Interviewer: Which surface of the target does this binder cover?

Designer: A stretch of strand, a nearby helix and the loop leading into that helix, on a bacterial DUF4160 domain-containing protein. The structures and binding outcomes here are all computer predictions, not measurements.

Interviewer: The target sequence is MPTLFRAGPYRFFCYAGDRDEPPHVHVERDDNEIKFWLKPIRLQKNKGFNTIEINRIQKLVEENQRQLLEAWNDFFDIGDT

The starting design, an 87-residue minibinder, is SKRMRRLLKKAYKKAKKKLKKVKGKLSNEEVANILFNYFQEEGGEGDELYDLLQLMKRFIKERGAEAEKLSKEEKLDMMAKFIEEQL

Co-folded model of the target and the binder:
């Protein structure tokens, strides 16, 4: 599971099997994991994070959307000509 | 949506029972988290989770100062009513 980005205690990553899904990011800390779509940014799934932390992570995704989309495209080799 | 209303109603009932067992005061955010967790347990997913989160943020922004003065049970009731009115 390649790391796309780190911010504080959070690791932003993707699963290799997710190529055919819409662009998204997984974010983990300890045993907690959350999934956000990127176009547009919307919460998809939460495992263990409380609402305060979810809101913090959503802000980080919003702030880094472009970088995360570029990393997604690079990982899955999407959008290159 | 009808599904989101149903899930919220079930989550509210469970959260209310939980709050009776919890000792001490809870903040708006702590009450919101309890309701959110039960909503997930009842099967809330995808857009439903996102919408609930946004409505909780809106409640805290618009009604937070008023709600912070209330008991944890009253906070839950005000929050759940606010959310249902937006559905």
């Amino acid at each position: 599971m390649p790391t796309l980005f780190r911010a504080g205690p959070y690791r932003f990553f993707c699963y290799a099997g997710d190529r055919d899904e819409p662009p998204h990011v997984h974010v983990e800390r300890d045993d907690n994991e959350i999934k956000f779509w990127l176009k547009p940014i919307r919460l998809q799934k939460n495992k263990g994070f409380n609402t305060i932390e979810i809101n913090r992570i959503q802000k980080l995704v919003e702030e880094n959307q472009r970088q995360l989309l570029e990393a997604w495209n690079d990982f899955f080799d999407i959008g290159d000509t | 949506s009808k599904r989101m209303r149903r899930l919220l109603k079930k989550a509210y009932k469970k959260a209310k029972k939980k709050l009776k067992k919890v000792k001490g005061k809870l903040s708006n955010e702590e009450v919101a988290n309890i309701l959110f967790n039960y909503f997930q347990e009842e099967g809330g997913e995808g857009d439903e989770l996102y919408d609930l989160l946004q409505l909780m943020k809106r409640f805290i922004k618009e009604r937070g100062a008023e709600a912070e003065k209330l008991s944890k049970e009253e906070k839950l009731d005000m929050m759940a009513k606010f959310i249902e009115e937006q559905l």

How do they meet?

Designer: The binder's second and third helices, and the loop joining them, lie against the target's strand from Arg42 to Asn46, its loop residue Asn50 and its helix from Thr51 to Asn55. Each round makes substitutions in the best design so far and is compared with it.

Interviewer: Could Leu49→Asn cost the binder some of its grip on the target?

Designer: Yes, the predicted grip loosens. Leu49, in the binder's third helix, packs against the target's Leu43, and with asparagine the model finds no reliable pose. A polar amide is probably a poor partner for that leucine.

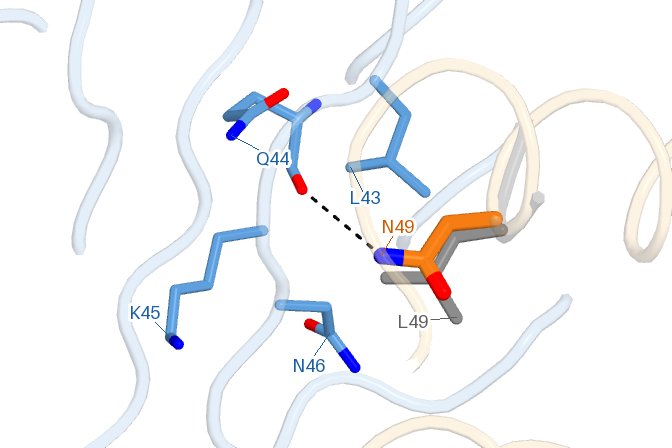
Leu49→Asn near the target's Leu43, Gln44, Lys45 and Asn46, with the old side chain gray, the new one orange and target residues blue. Throughout, dashed lines are the polar contacts of just the one model drawn; the description keeps to bonds found in a majority of the models.

Interviewer: If we swap in Glu29→Lys/Asp47→Asn, does the binder hold on any differently?

Designer: Yes, it is predicted to lose hold. Glu29, in the second helix, hydrogen-bonds to the target's Thr51 and rests against Ile52, while Asp47, in the third, only grazes the target's Arg42. Both negative charges disappear, and with the variant's placement uncertain, neither change can be singled out.

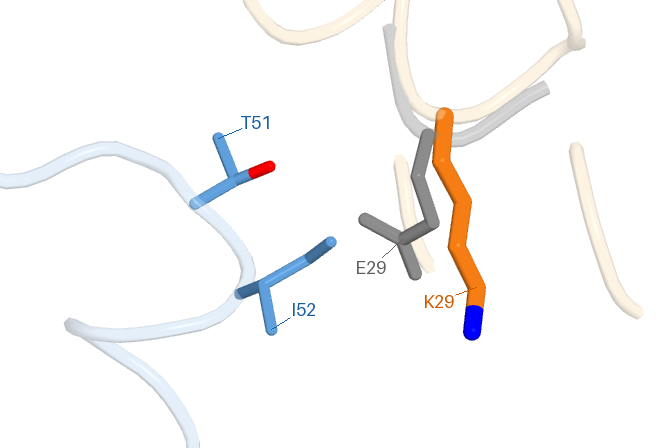
Glu29→Lys beside the target's Thr51 and Ile52.

Interviewer: With Met78→Phe/Gln86→Arg, is binding tightened or loosened?

Designer: Seemingly neither, in the model. Both positions lie in the binder's fourth helix and make no lasting contact with the target before or after, which may explain the indifference. The starting design stays.

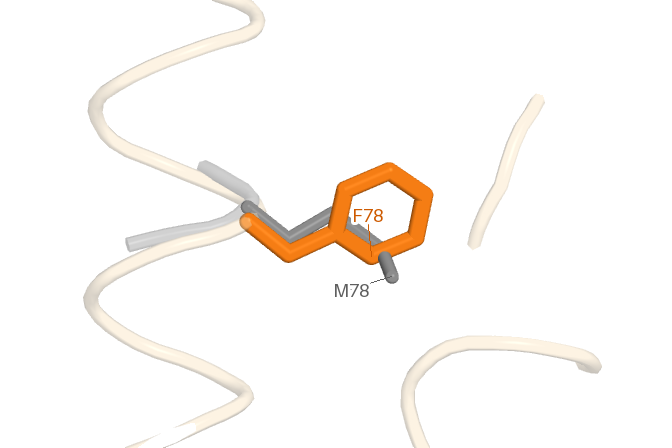
Met78→Phe, with no target residue close enough to draw.

Interviewer: How would binding shift if the binder took on Asn33→Leu/Gln40→Met?

Designer: It is predicted to weaken. In the second helix, Asn33 lies against the target's Asn50 and hydrogen-bonds to the Thr51 backbone, while Gln40 touches and hydrogen-bonds to the target's Asn46. No dependable pose emerges for the variant. Hydrophobic replacements cannot reproduce those amide bonds, a plausible cause.

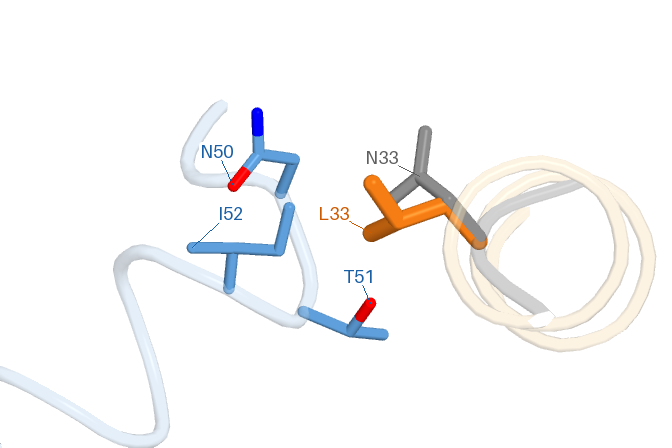
Asn33→Leu, laid onto the earlier design's pose, near the target's Asn50, Thr51 and Ile52.

Interviewer: Could Gln40→His alone cost some grip?

Designer: Yes, the modelled grip loosens, and the binder's position becomes uncertain. Histidine can form hydrogen bonds, but its rigid ring may not meet the target's Asn46 the way the flexible glutamine does.

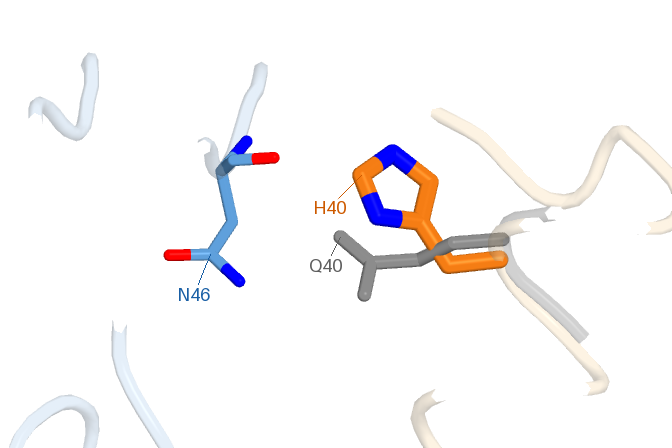
Gln40→His beside the target's Asn46.

Interviewer: Does swapping in Ala32→Val/Gly46→Ala change the hold?

Designer: Yes, the computed hold is weaker. Ala32, in the second helix, has no stable target contact, but Gly46, in the binder's loop, makes a backbone-to-backbone hydrogen bond with the target's Gln44. The variant has no clear pose. A methyl group might disturb the loop, though valine could also be responsible.

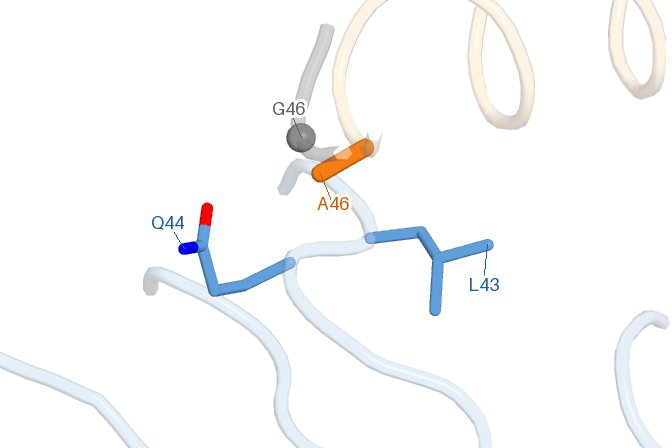
Gly46→Ala near the target's Leu43 and Gln44.

Interviewer: With Lys57→Asn, is binding tightened or loosened?

Designer: Tightened greatly, going by the prediction. Lys57, in the third helix, simply leans on the target's Asn55, whereas asparagine hydrogen-bonds to it. A short amide that both donates and accepts hydrogen bonds seems a better match than a long, charged chain. This becomes the best design so far.

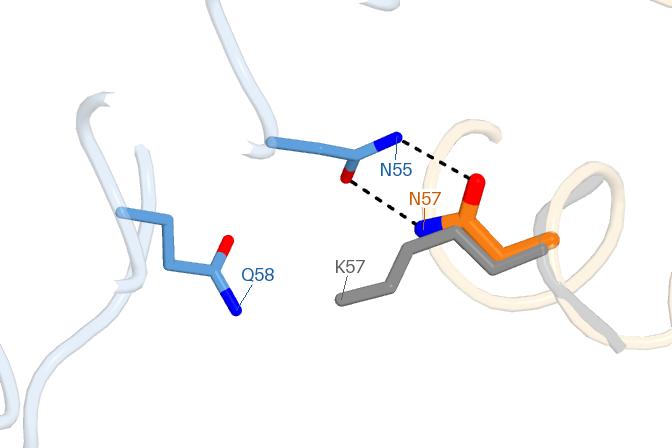
Lys57→Asn near the target's Asn55 and Gln58.

Interviewer: How would binding shift with Gly46→Trp?

Designer: It is expected to weaken sharply, and the model cannot place the binder with confidence. Glycine lets the loop's backbone reach the target's Gln44. Tryptophan probably crowds that close approach or disfavors the backbone shape it requires.

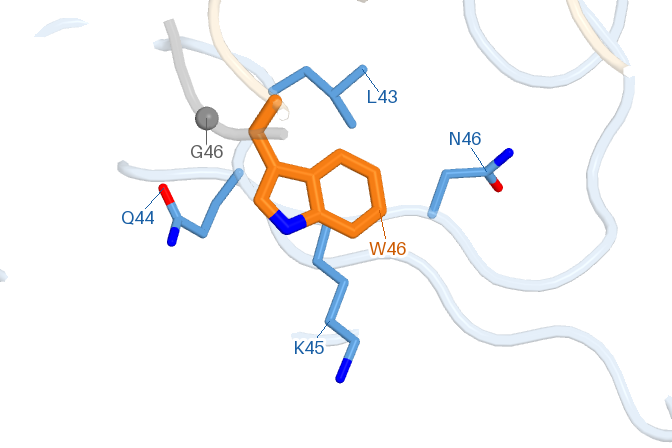
Gly46→Trp beside the target's Leu43, Gln44, Lys45 and Asn46.

Interviewer: Could Gly46→Ala/Asp51→Glu cost the binder some grip?

Designer: Yes, much of its predicted grip, leaving no reliable pose. Asp51, in the third helix, forms a salt bridge with the target's Arg42, and glutamate keeps the charge but adds length. Gly46's bond to the target's Gln44 is also at stake. Each variant lacking that glycine has fared worse, but this pair cannot apportion the loss.

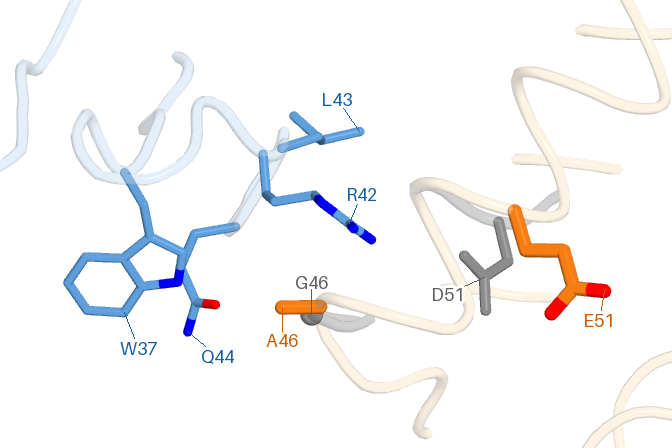
Gly46→Ala/Asp51→Glu near the target's Trp37, Arg42, Leu43 and Gln44.

Interviewer: If we swap in Phe36→Leu/Leu49→Asp, does it hold on differently?

Designer: Yes, the modelled hold falls steeply, and the arrangement is unresolved. Phe36, in the second helix, packs against the target's Thr51 and Ile54, and Leu49 against its Leu43. Shrinking the first and charging the second could each spoil nonpolar packing.

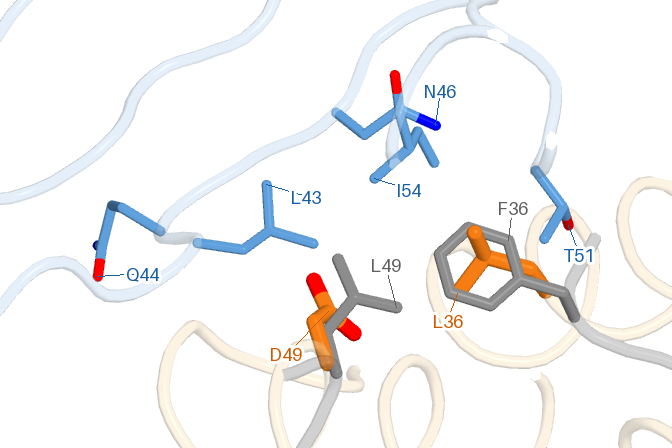
Phe36→Leu/Leu49→Asp near the target's Leu43, Thr51 and Ile54.

Interviewer: With Tyr50→Ala/Leu53→Phe, is binding tightened or loosened?

Designer: Neither, as far as the model shows. Both sit in the third helix. Alanine still touches the target's Arg42 and Leu43, as tyrosine does. Leu53 meets only the target's Thr51, while phenylalanine also reaches Leu43, Ile54 and Asn55. Elsewhere, the binder's Gln40 gains packing on Asn46, and Leu49 on Lys45. The added ring may offset the lost one, but broader contact brings no predicted gain, so the pair is not kept.

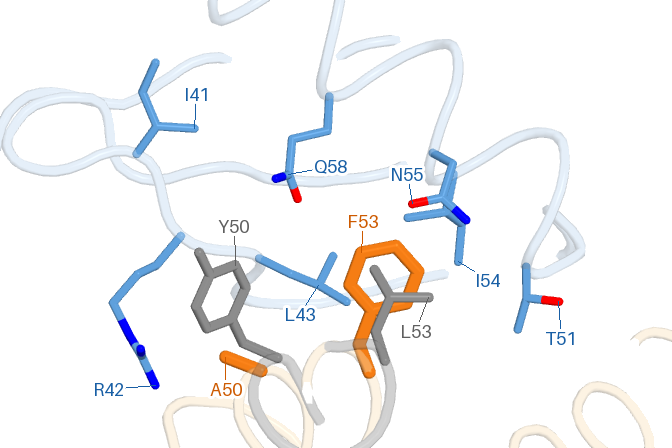
Tyr50→Ala/Leu53→Phe near the target's Arg42, Leu43, Thr51, Ile54 and Asn55.

Interviewer: How would binding shift with Gln40→Phe/Leu49→Val?

Designer: It would weaken greatly, by prediction, with no trustworthy pose. Phenylalanine cannot make Gln40's hydrogen bond to the target's Asn46, and valine has less reach than Leu49 toward the target's Leu43. Either could matter.

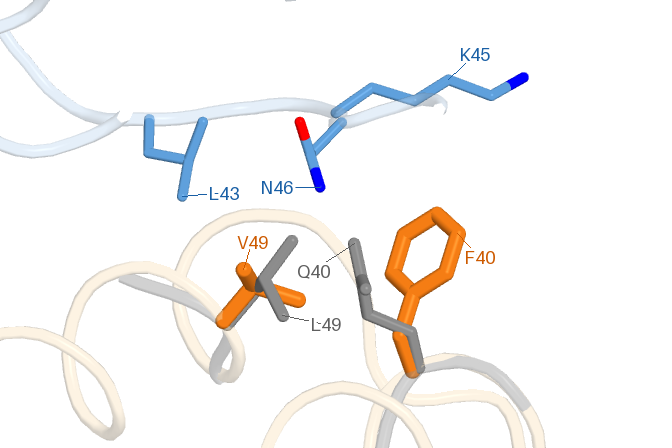
Gln40→Phe/Leu49→Val, laid onto the earlier design's pose, near the target's Leu43, Lys45 and Asn46.

Interviewer: Could Tyr50→His/Arg63→Lys cost some grip?

Designer: No, the predicted grip tightens greatly. Histidine keeps tyrosine's packing on the target's Arg42 and Leu43 and adds a hydrogen bond to the Leu43 backbone. Position 63, further along the third helix, has no persistent target contact either way. The new bond is the likelier explanation, although the substitutions are not separated. Both join Asn57 in the best design so far.

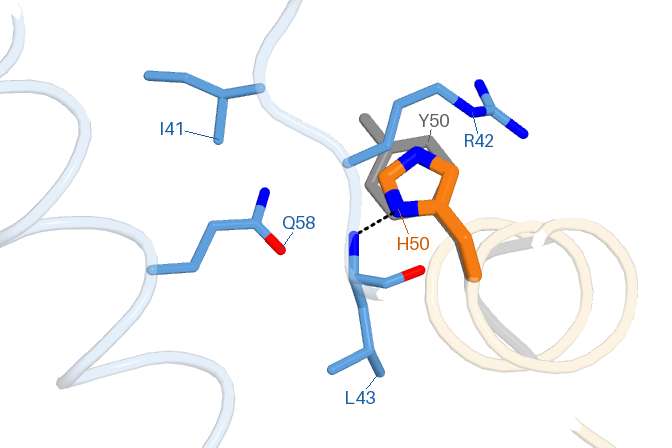
Tyr50→His near the target's Ile41, Arg42, Leu43 and Gln58.

Interviewer: Does swapping in Glu29→Pro/Leu53→Lys change the hold?

Designer: Yes, it is computed to lose hold. Glu29 now just packs on the target's Ile52, and proline does too. Lysine retains Leu53's contact with the target's Thr51, reaches Ile54, and hydrogen-bonds to Asn55 and the Thr51 backbone. Those contacts don't explain the decline. Partly burying a charge, or putting proline in a helix, might carry a cost.

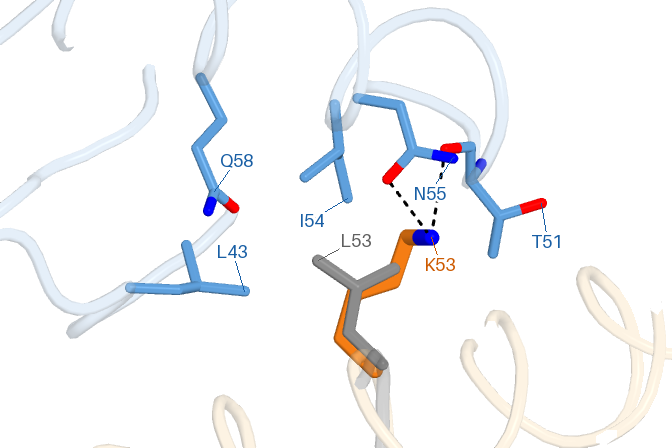
Leu53→Lys near the target's Leu43, Thr51, Ile54 and Asn55.

Interviewer: With Asn33→Tyr, is binding tightened or loosened?

Designer: Loosened, by the look of the prediction. Tyrosine still rests on the target's Asn50, but asparagine's hydrogen bond to the Thr51 backbone is gone. That suggests the small amide supplies something that packing alone cannot.

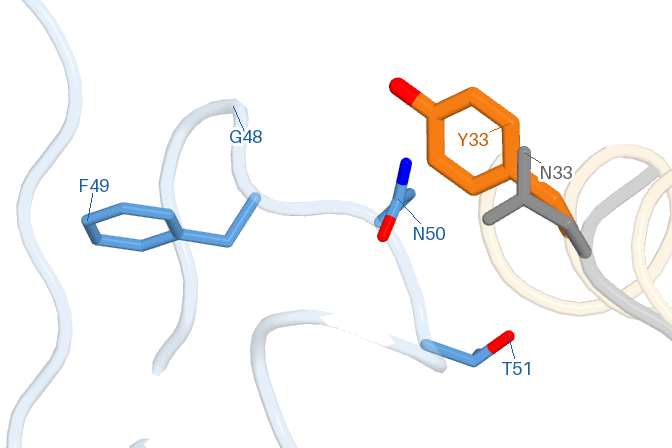
Asn33→Tyr near the target's Gly48, Phe49, Asn50 and Thr51.

Interviewer: How would binding shift with Phe36→Glu?

Designer: It is expected to weaken drastically, and the model no longer settles on a pose. The ring covers the target's Thr51 and Ile54. A carboxylate there would probably give up water without finding a compensating partner.

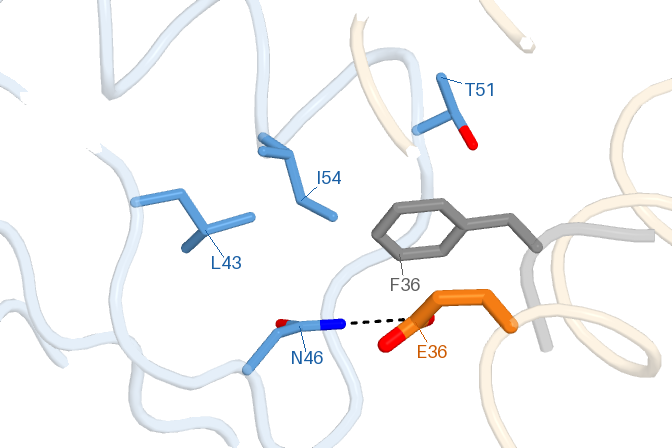
Phe36→Glu near the target's Leu43, Asn46, Thr51 and Ile54.

Interviewer: Could Glu45→Asp/Leu49→Val cost some grip?

Designer: Yes, the predicted grip loosens greatly. Glu45, in the binder's loop, forms a salt bridge with the target's Lys45, which aspartate fails to maintain. Leu49 packs on the target's Leu43 and Lys45, valine on Leu43 only. The binder's Gly46 also loses its backbone bond to Gln44. Shortening both side chains seems to loosen the loop from the strand, though their shares are unknown.

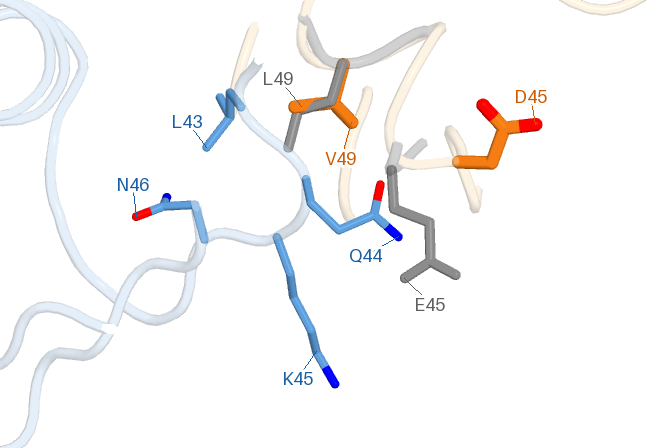
Glu45→Asp/Leu49→Val beside the target's Leu43, Gln44, Lys45 and Asn46.

Interviewer: If we swap in Phe36→Thr/Asn57→Ser, does it hold on differently?

Designer: Yes, the modelled hold is far weaker, with no convincing pose. Threonine offers much less surface than Phe36 to the target's Thr51 and Ile54, and serine may be too short to replace Asn57's bond to the target's Asn55. Either or both could account for it.

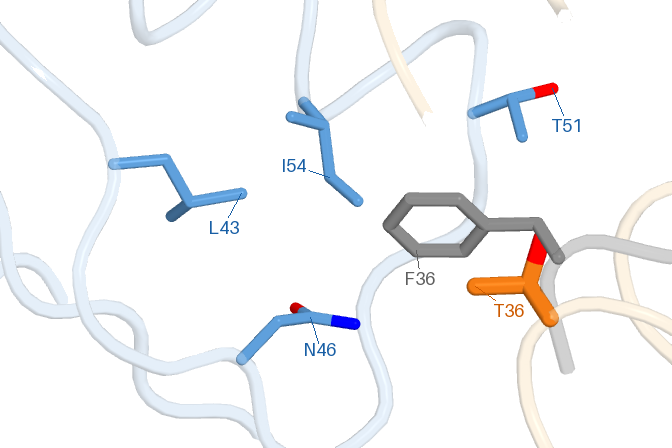
Phe36→Thr near the target's Leu43, Asn46, Thr51 and Ile54.

Interviewer: Which design comes out best overall?

Designer: The one carrying Tyr50→His/Lys57→Asn/Arg63→Lys. It has a confidently modelled interface and is predicted to bind far better than the start.

Its sequence is SKRMRRLLKKAYKKAKKKLKKVKGKLSNEEVANILFNYFQEEGGEGDELHDLLQLMNRFIKEKGAEAEKLSKEEKLDMMAKFIEEQL

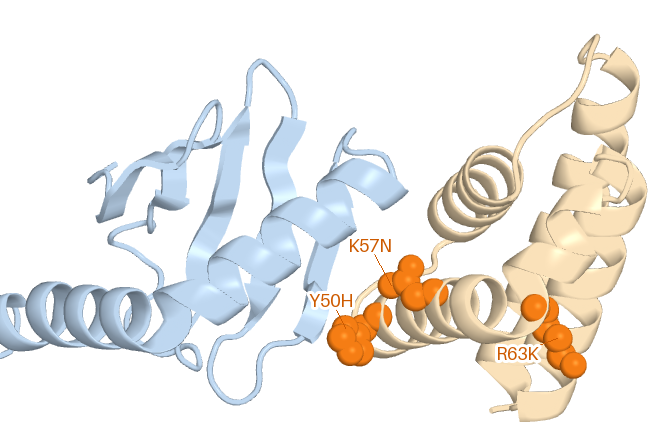
The whole final complex, with the target pale blue, the binder pale orange and the side chains that differ from the start as orange spheres.

Interviewer: So what does this target want from a binder?

Designer: The predictions favor nonpolar packing surrounded by well-fitted polar groups. The binder's Phe36 covers the target's Thr51 and Ile54, Leu49 meets Leu43 and Lys45, and Leu53 meets Thr51.

Along the target's strand, they favor glycine at binder position 46 for the backbone bond to Gln44, and histidine at 50 for the Leu43 backbone. Acidic residues complement the strand's positive charges, with Glu45 facing Lys45, and Asp47 and Asp51 facing Arg42, although none is tested alone.

Amides suit the other polar sites: the binder's Asn33 for the Thr51 backbone, Gln40 for Asn46, and Asn57 for Asn55, the clearest single predicted gain.

The predictions argue against smaller or polar replacements at binder positions 36 and 49, bulk at 46, and rings in place of the amides at 33 and 40. Extra contacts alone are no guarantee, as the variants at 53 show.